# A nanobody against Deinococcus glutaredoxin 2: design review

The target was glutaredoxin 2 from Deinococcus.

Target sequence: MTDSAAAPLPSTPLIPVFYTRASCKLCQQAEALLRAWEVPFQRVDIAGDEDLIARYGHHVPVLTLPLPGGERTLHRGPLTRSSLPALQLRLIRLRRELSSAPRQLH

Starting nanobody, numbered sequentially along the chain: DVQLVESGGGLVQAGGSLRVSCAASGRTSSLMVFGWFRQAPGKEREFVAAIYWIVGAAYYADSVKGRFTISRDSAKNTVYLQMNSLKPEDTAVYYCAARRGGEDIPVSGAGNYAYWGQGTQVTVSS

Modelled complex:
Amino acid sequence: MTDSAAAPLPSTPLIPVFYTRASCKLCQQAEALLRAWEVPFQRVDIAGDEDLIARYGHHVPVLTLPLPGGERTLHRGPLTRSSLPALQLRLIRLRRELSSAPRQLH
Amino acid sequence: DVQLVESGGGLVQAGGSLRVSCAASGRTSSLMVFGWFRQAPGKEREFVAAIYWIVGAAYYADSVKGRFTISRDSAKNTVYLQMNSLKPEDTAVYYCAARRGGEDIPVSGAGNYAYWGQGTQVTVSS
Repeated sequence: MTDSAAAPLPSTPLIPVFYTRASCKLCQQAEALLRAWEVPFQRVDIAGDEDLIARYGHHVPVLTLPLPGGERTLHRGPLTRSSLPALQLRLIRLRRELSSAPRQLH
Repeated sequence: DVQLVESGGGLVQAGGSLRVSCAASGRTSSLMVFGWFRQAPGKEREFVAAIYWIVGAAYYADSVKGRFTISRDSAKNTVYLQMNSLKPEDTAVYYCAARRGGEDIPVSGAGNYAYWGQGTQVTVSS
């Protein structure tokens, strides 16, 4: 059952991008939940970026994954305790896929 | 505006290594994805590698997997392509490109990149 893939390639750890805005209480609540559940993420404040404001200004908080086919939206809008199990499972599943050589486009 | 300047190209023997660099300047704060593309004489421009700037996630064309590594240095606003085990078919002009983020926009699509460098020649002799 050896899938003859190319030799494992160096890969950068994949973590979600968390799009937020300083004046957004729902974003603050979502960030606190992500930290409490120890979900790693890279925080990006959309203020001052016209493109990000146009895409996400009415949708923050937004979580995405940076994949070869483009960013994949993991979650938009309020994050609550009821949201976290599904989000966590999706993150775990995607990390397993990306940790398997050689399904990533390197 | 944004300017991309490639450097580090040259002549190298097959089996050798070379590192090319892409320095970004200007209004770079909105750039999310950097890519390397290459074009050999008489051929169409092809995708080589891309990196998501914020998190460093990197992706490669099948033809270069295991031989090339894309990386970045945030302090220098610079993207690198380390090319190992070079083959004559890697001979091309290598272009750096950059674009904003976007959902479901493949990193391999040259038409989705807004900014392009002038290119640096890489020549691999047999």

Every structure and binding effect described here was predicted by computation rather than measured.

## CDR2 and CDR3 around the target's P66–E71 segment

The first candidate carried Y59→R in CDR2, and this form was predicted to perform far worse than the reference, at that point the starting nanobody. Y59 had hydrogen-bonded to the backbone of target P66 and lain against target L67 and P68. With arginine, the binder could not be placed reliably. A flexible, charged side chain was probably a poor substitute for a flat ring on this nonpolar patch.

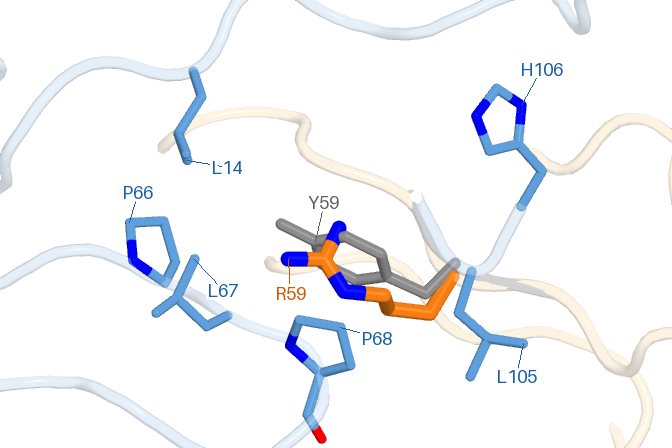
Y59→R overlaid on the reference pose near target P66, L67 and P68, with the old side chain gray, the new one orange and target residues blue. Each close-up shows one of several predicted models, with close polar atoms joined by dashes; the text follows the consensus of the predictions, so the two can differ.

With Y59→I in place, predicted binding was far weaker than for the reference, and no dependable pose emerged. Isoleucine is nonpolar but has neither ring nor hydroxyl, so hydrophobicity alone seemed insufficient here.

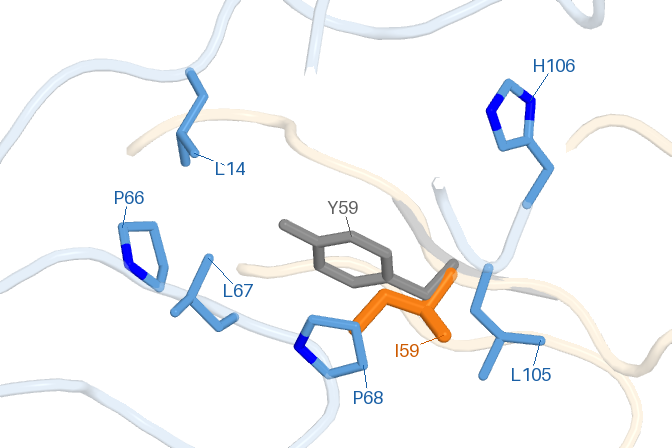
Y59→I overlaid on the reference pose beside target P66, L67 and P68.

Under D104→P in CDR3, the computed affinity moved downward. D104 had shared a backbone hydrogen bond with target E71, whereas proline only grazed target G69–E71. The pose shifted, binder G102 lost its bond to the backbone of target E71, and binder E103 lost its hydrogen bond to target T73 and salt bridge with target R76. Proline has no amide hydrogen and restricts the chain, either of which could have disturbed the backbone pairing.

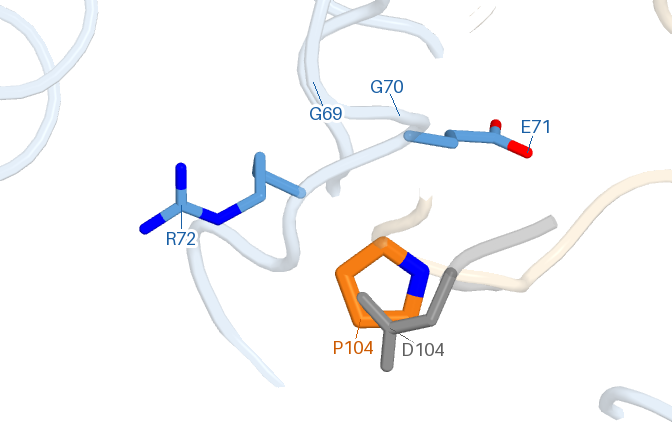
D104→P beside target G69, G70, E71 and R72.

The sequence containing Y59→L was predicted to bind far more loosely. No reliable arrangement of the complex was found. Leucine branches farther from the backbone than isoleucine, so their shared result suggested that the trouble lay in losing tyrosine's contacts with target P66–P68.

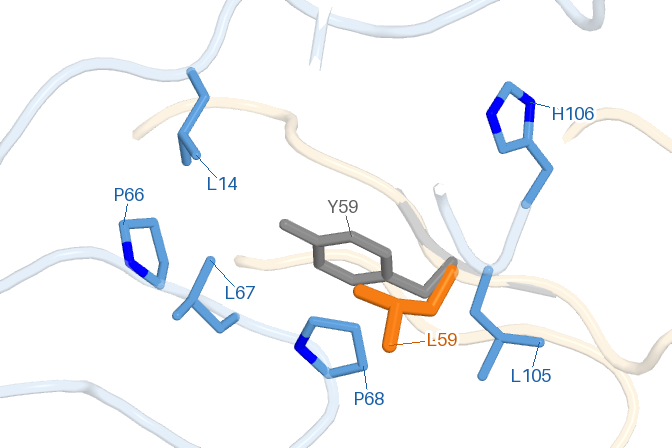
Y59→L superimposed on the reference pose near target P66, L67 and P68.

Swapping in S30→L in CDR1 and Y52→R in CDR2 left a far weaker predicted binder. S30 had only brushed target D49, while Y52 had rested on target P66 and L67 and hydrogen-bonded to the latter's backbone. The new pose was too uncertain to interpret. Losing the tyrosine was the likelier cause, but neither mutation was tested alone.

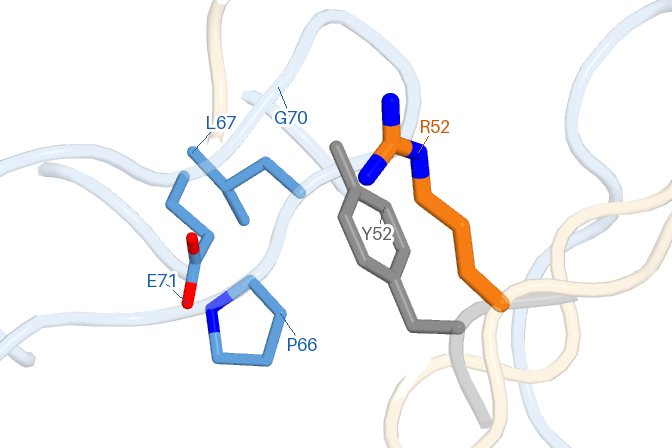
Y52→R with target P66, L67, G70 and E71.

As for Y59→H, modelled binding got much worse, again without a trustworthy pose. Histidine keeps a ring and can form hydrogen bonds, but it is shorter and more polar than tyrosine. It may have been unable to cover target L67 and P68 while reaching the P66 backbone.

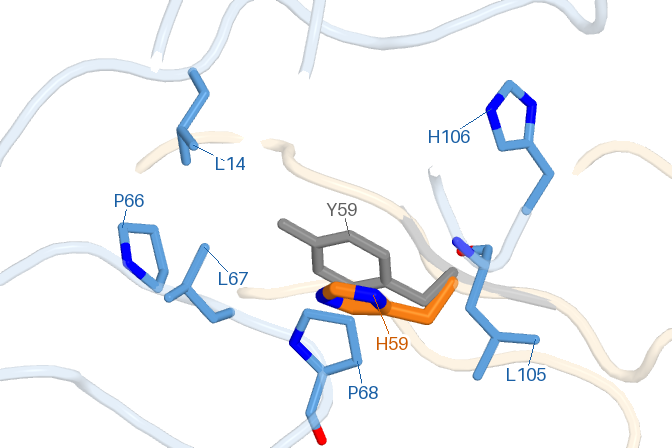
Y59→H superimposed on the reference pose beside target P66, L67 and P68.

The P106→S form was predicted to perform on a par with the reference. This CDR3 proline had leaned on target G69, and serine made a backbone hydrogen bond with the same residue. One contact apparently made up for the other, and the starting sequence remained the reference.

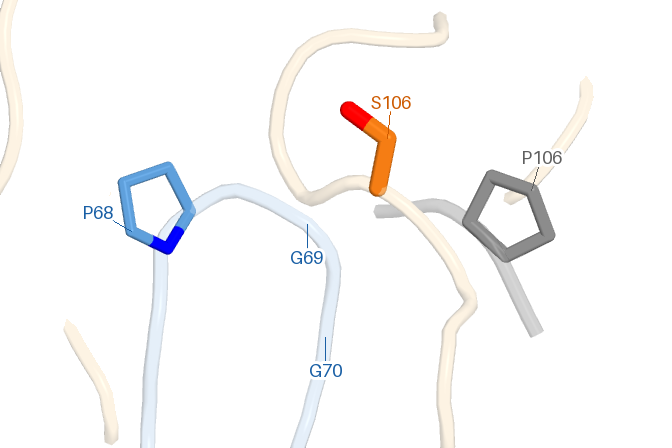
P106→S next to target P68, G69 and G70.

## CDR1 and the target's D45–L52 stretch

With S30→K and L31→N in place, predicted binding was stronger than for the reference. S30 had scarcely reached target D49, and L31 had held no lasting contact. K30 hydrogen-bonded to the backbone of target D45 and, through its own backbone, to target D49. Both new residues settled against target L52.

The pose shifted, adding a salt bridge from binder R27 to target E50 and hydrogen bonds from binder S29 to target D49 and binder Y52 to the backbone of target E71. Binder G102 gave up a bond to target E71, and binder E103 its salt bridge with target R76. A more polar, more positive CDR1 plausibly suited this acidic stretch, though the gain could not be assigned to either mutation. Both were carried forward.

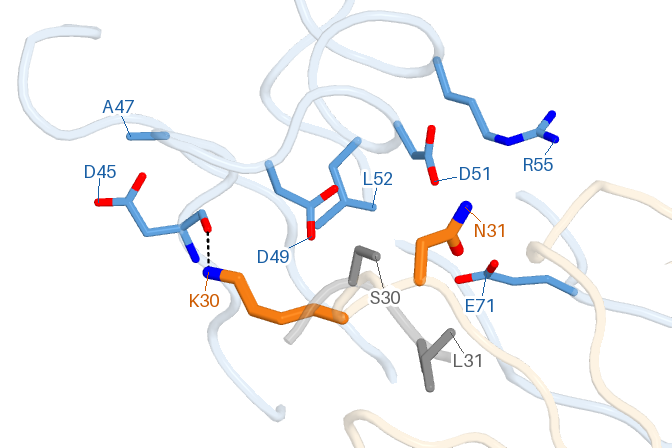
S30→K and L31→N with target D45, A47, D49, D51 and L52.

## CDR3 and CDR2 near target R55 and P66–R72

Under I105→L in CDR3, the predicted affinity moved upward. Both residues made the same backbone hydrogen bond with target G69, so local contacts did not explain the gain. Farther away, binder K30 added packing against target V44 and D49 and a hydrogen bond to the backbone of target A47, while binder G102 lost its backbone pairing with target E71. The benefit may have come indirectly, through better seating of CDR1. This candidate became the reference.

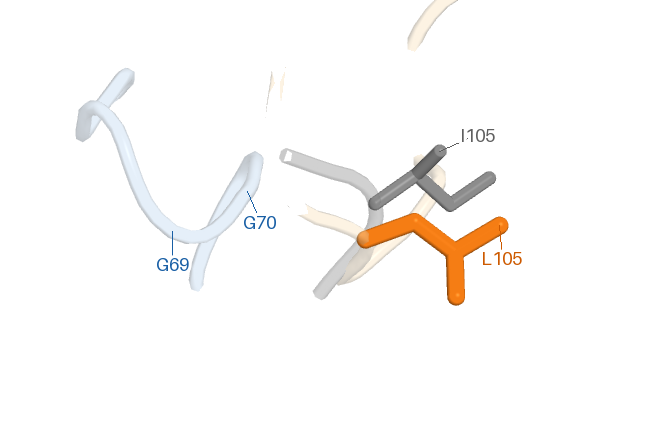
I105→L beside target G69 and G70.

The sequence containing E103→Y and D104→R bound with about the same computed tightness. In the reference, binder E103 now formed a salt bridge with target R55, and binder D104 with target R72. Y103 instead lay against R55 and kept the backbone bond to target E71, while R104 packed against R72 despite their like charges. Binder G101 lost its bond to target R55. Either the new packing compensated or the salt bridges were worth little, as is common near solvent. Neither mutation was kept.

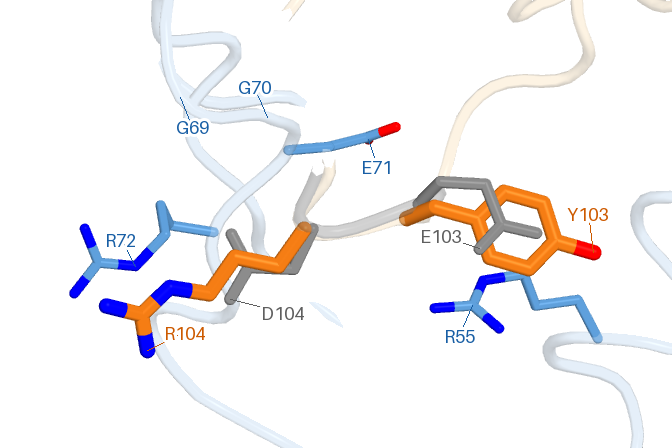
E103→Y and D104→R with target R55, E71 and R72.

Swapping Y59→R into this reference left a weaker predicted binder. Arginine retained contact with target P68 but lost tyrosine's hydrogen bond to the P66 backbone and its packing on target L67 and L98. The penalty was smaller than in the starting sequence, perhaps because CDR1 now helped hold the complex together.

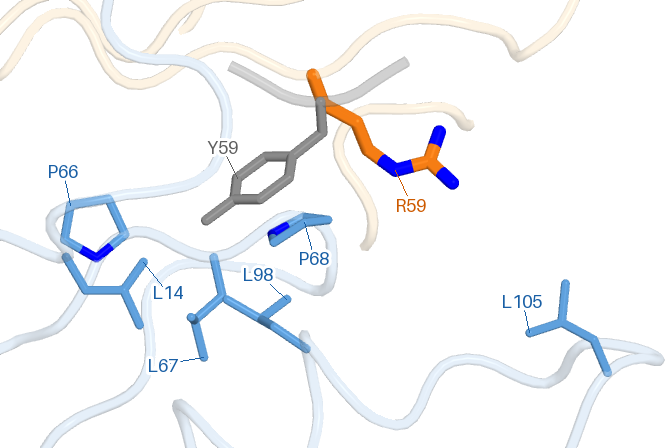
Y59→R among target P66, L67, P68 and L98.

When it came to R99→P in CDR3, modelled binding got worse. Arginine had only skimmed target G70, and proline made no persistent contact. Binder Y52 lost its hydrogen bonds to the backbones of target G70 and E71, and binder N31 its packing on target Y19. New packing by binder I54 and D104 did not make up the difference. R99 probably mattered through loop shape, which proline could have distorted.

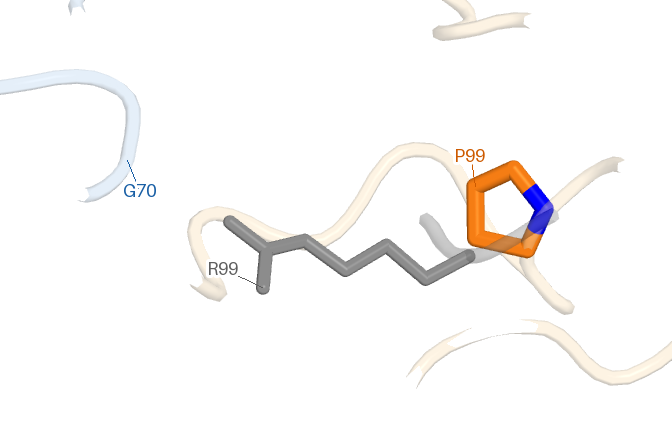
R99→P near target G70.

## CDR2 at the target's strands

The I54→T form was predicted to perform better than the reference. Isoleucine had rested on target V44, whereas threonine sat against target V17, and binder Y59 lost contact with target L98. A smaller, more polar side chain that kept the branched shape may have fitted these strands more comfortably, but no new hydrogen bond explained the gain. T54 joined K30, N31 and L105 in the reference.

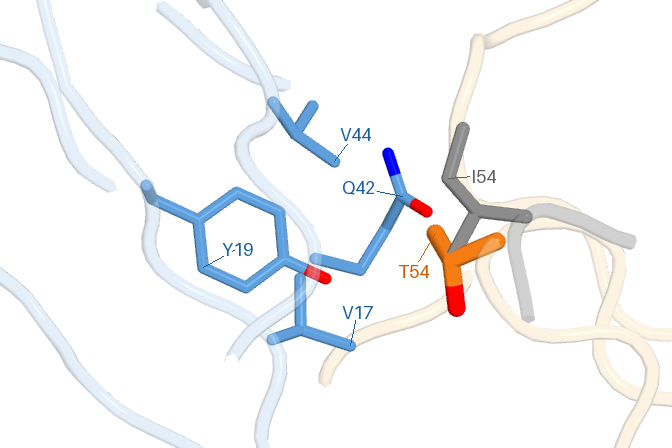
I54→T with target V17, Y19, Q42 and V44.

## CDR3 and CDR2 around target R55, G70 and the C-terminal tail

With G102→F in place, predicted binding was weaker than for the reference. This CDR3 glycine had hydrogen-bonded through its backbone to target E71, while phenylalanine lay against target R55. Binder G101 and E103 lost their polar contacts with R55, and E103 its backbone pairing with E71, although binder S108 gained a bond to the backbone of target H106. The bulky ring seemed to disrupt a network that glycine had left room for.

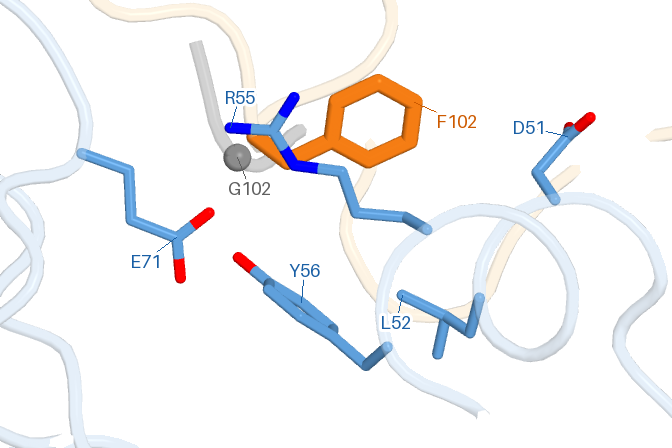
G102→F with target D51, L52, R55, Y56 and E71.

Under S108→Q in CDR3, the computed affinity hardly moved. Serine had made glancing contact with target Q104 and H106, and glutamine was similarly marginal against target P68 and L105. Binder V55 gained packing on target I15 and binder G56 a backbone hydrogen bond to target T12, without evident benefit. The position appeared peripheral, and serine stayed.

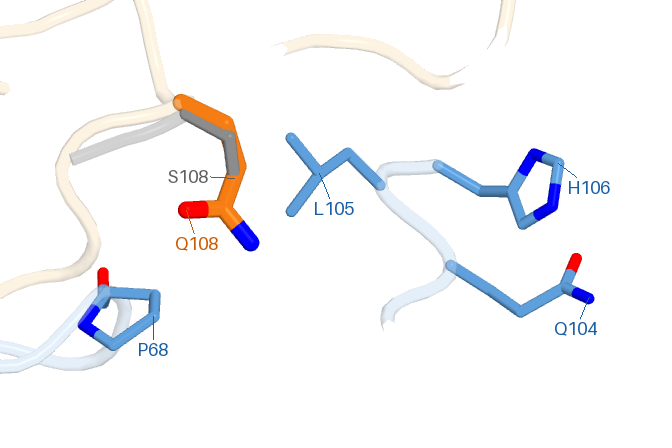
S108→Q near target P68, Q104, L105 and H106.

The sequence containing Y52→W and P106→A was predicted to bind far more loosely. Tryptophan packed against target P66, G70 and E71 but lacked tyrosine's hydrogen bonds to the backbones of target L67, G70 and E71. Alanine, like the proline it replaced, only brushed target P68–G70. The pose shifted, and despite some gains in CDR2 and CDR3, binder R27 lost its salt bridge with target D51, and binder K30 its bond to target A47 and packing on target D49. The larger ring without a hydroxyl was the likelier cause, since position 106 had earlier tolerated serine, but the mutations were not separated.

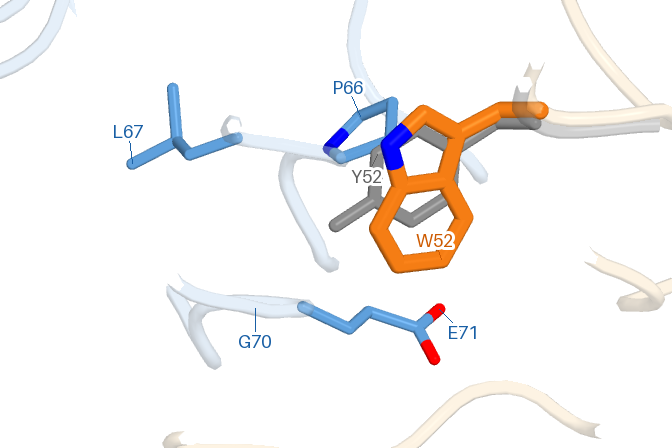
Y52→W with target P66, L67, G70 and E71.

Swapping in D104→T left an equally good predicted binder. The salt bridge with target R72 disappeared, and threonine made only light contact with target G69–E71. Together with the earlier arginine, this suggested that the charge was dispensable and that proline's penalty had come from the backbone. D104 was retained.

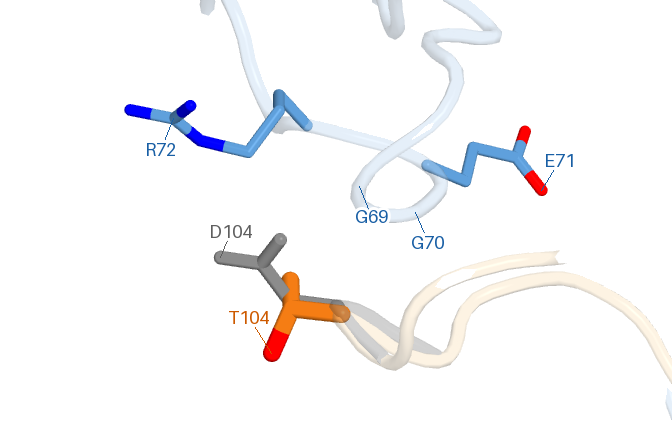
D104→T beside target G69, G70, E71 and R72.

As for E103→R, modelled binding stayed about where it was. The salt bridge with target R55 gave way to a close approach of like charges, but the backbone bond to target E71 survived, and binder Y59 gained packing on target L98 and L105. Glutamate, tyrosine and arginine had all kept that backbone bond, which may have mattered more than the side chain. The reference was unchanged.

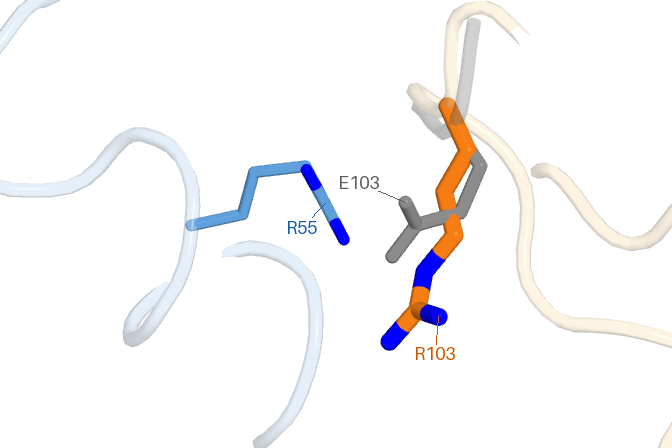
E103→R next to target R55.

## CDR1 at target Y19 and L52

The N31→L form was predicted to perform far worse than the reference. Asparagine had hydrogen-bonded to target Y19 and nestled against it and target L52, whereas the restored leucine found no stable contact. The pose shifted, and although CDR3 gained some contacts, binder R27 lost its salt bridge with target D51, binder S29 its bond to target D49, and binder K30 its packing on target V44. This reversal isolated N31 as important in this background, probably because its small amide positioned the rest of CDR1.

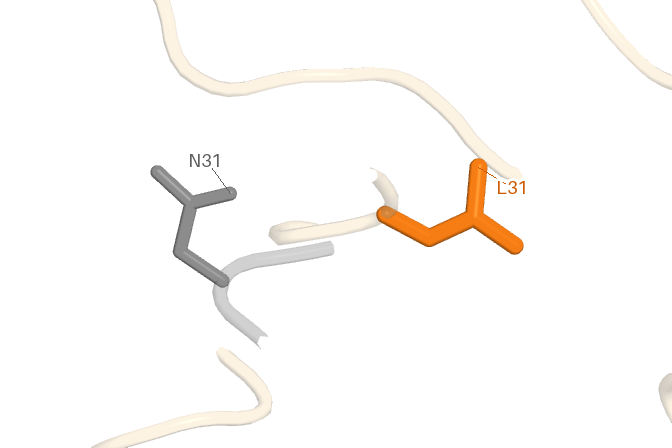
N31→L with the earlier binder overlaid on the new pose and no target residue near enough to draw.

## The whole interface

The best design carried S30→K, L31→N, I54→T and I105→L. It was predicted to bind far better than the starting nanobody, and its interface was modelled with confidence.

Best sequence: DVQLVESGGGLVQAGGSLRVSCAASGRTSKNMVFGWFRQAPGKEREFVAAIYWTVGAAYYADSVKGRFTISRDSAKNTVYLQMNSLKPEDTAVYYCAARRGGEDLPVSGAGNYAYWGQGTQVTVSS

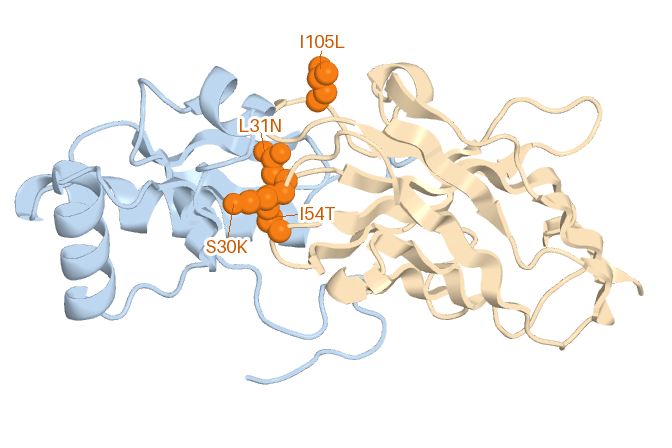
The whole final complex, with the target pale blue, the binder pale orange and side chains that differ from the start as orange spheres.

The predictions favored tyrosines at binder positions 52 and 59, where a ring could cover the target's P66–E71 segment while a hydroxyl reached its backbone. Every replacement of Y59 lowered predicted binding, although the evidence for Y52 came only from paired mutations. In CDR1 they favored asparagine at 31 against target Y19 and L52, accompanied by K30, R27 and S29 along the target's acidic D45–D51 stretch. The separate worth of K30 was not established. Threonine was preferred to isoleucine at binder position 54, and leucine to isoleucine at 105, for reasons the contacts left unclear.

In CDR3, the predictions appeared to favor backbone hydrogen bonding to target R55 and E71 over charge matching, with room for side-chain variation at binder positions 103, 104, 106 and 108. They argued against proline at 99 or 104, a bulky ring at 102, leucine at 31, and giving up either of the tyrosines at 52 and 59.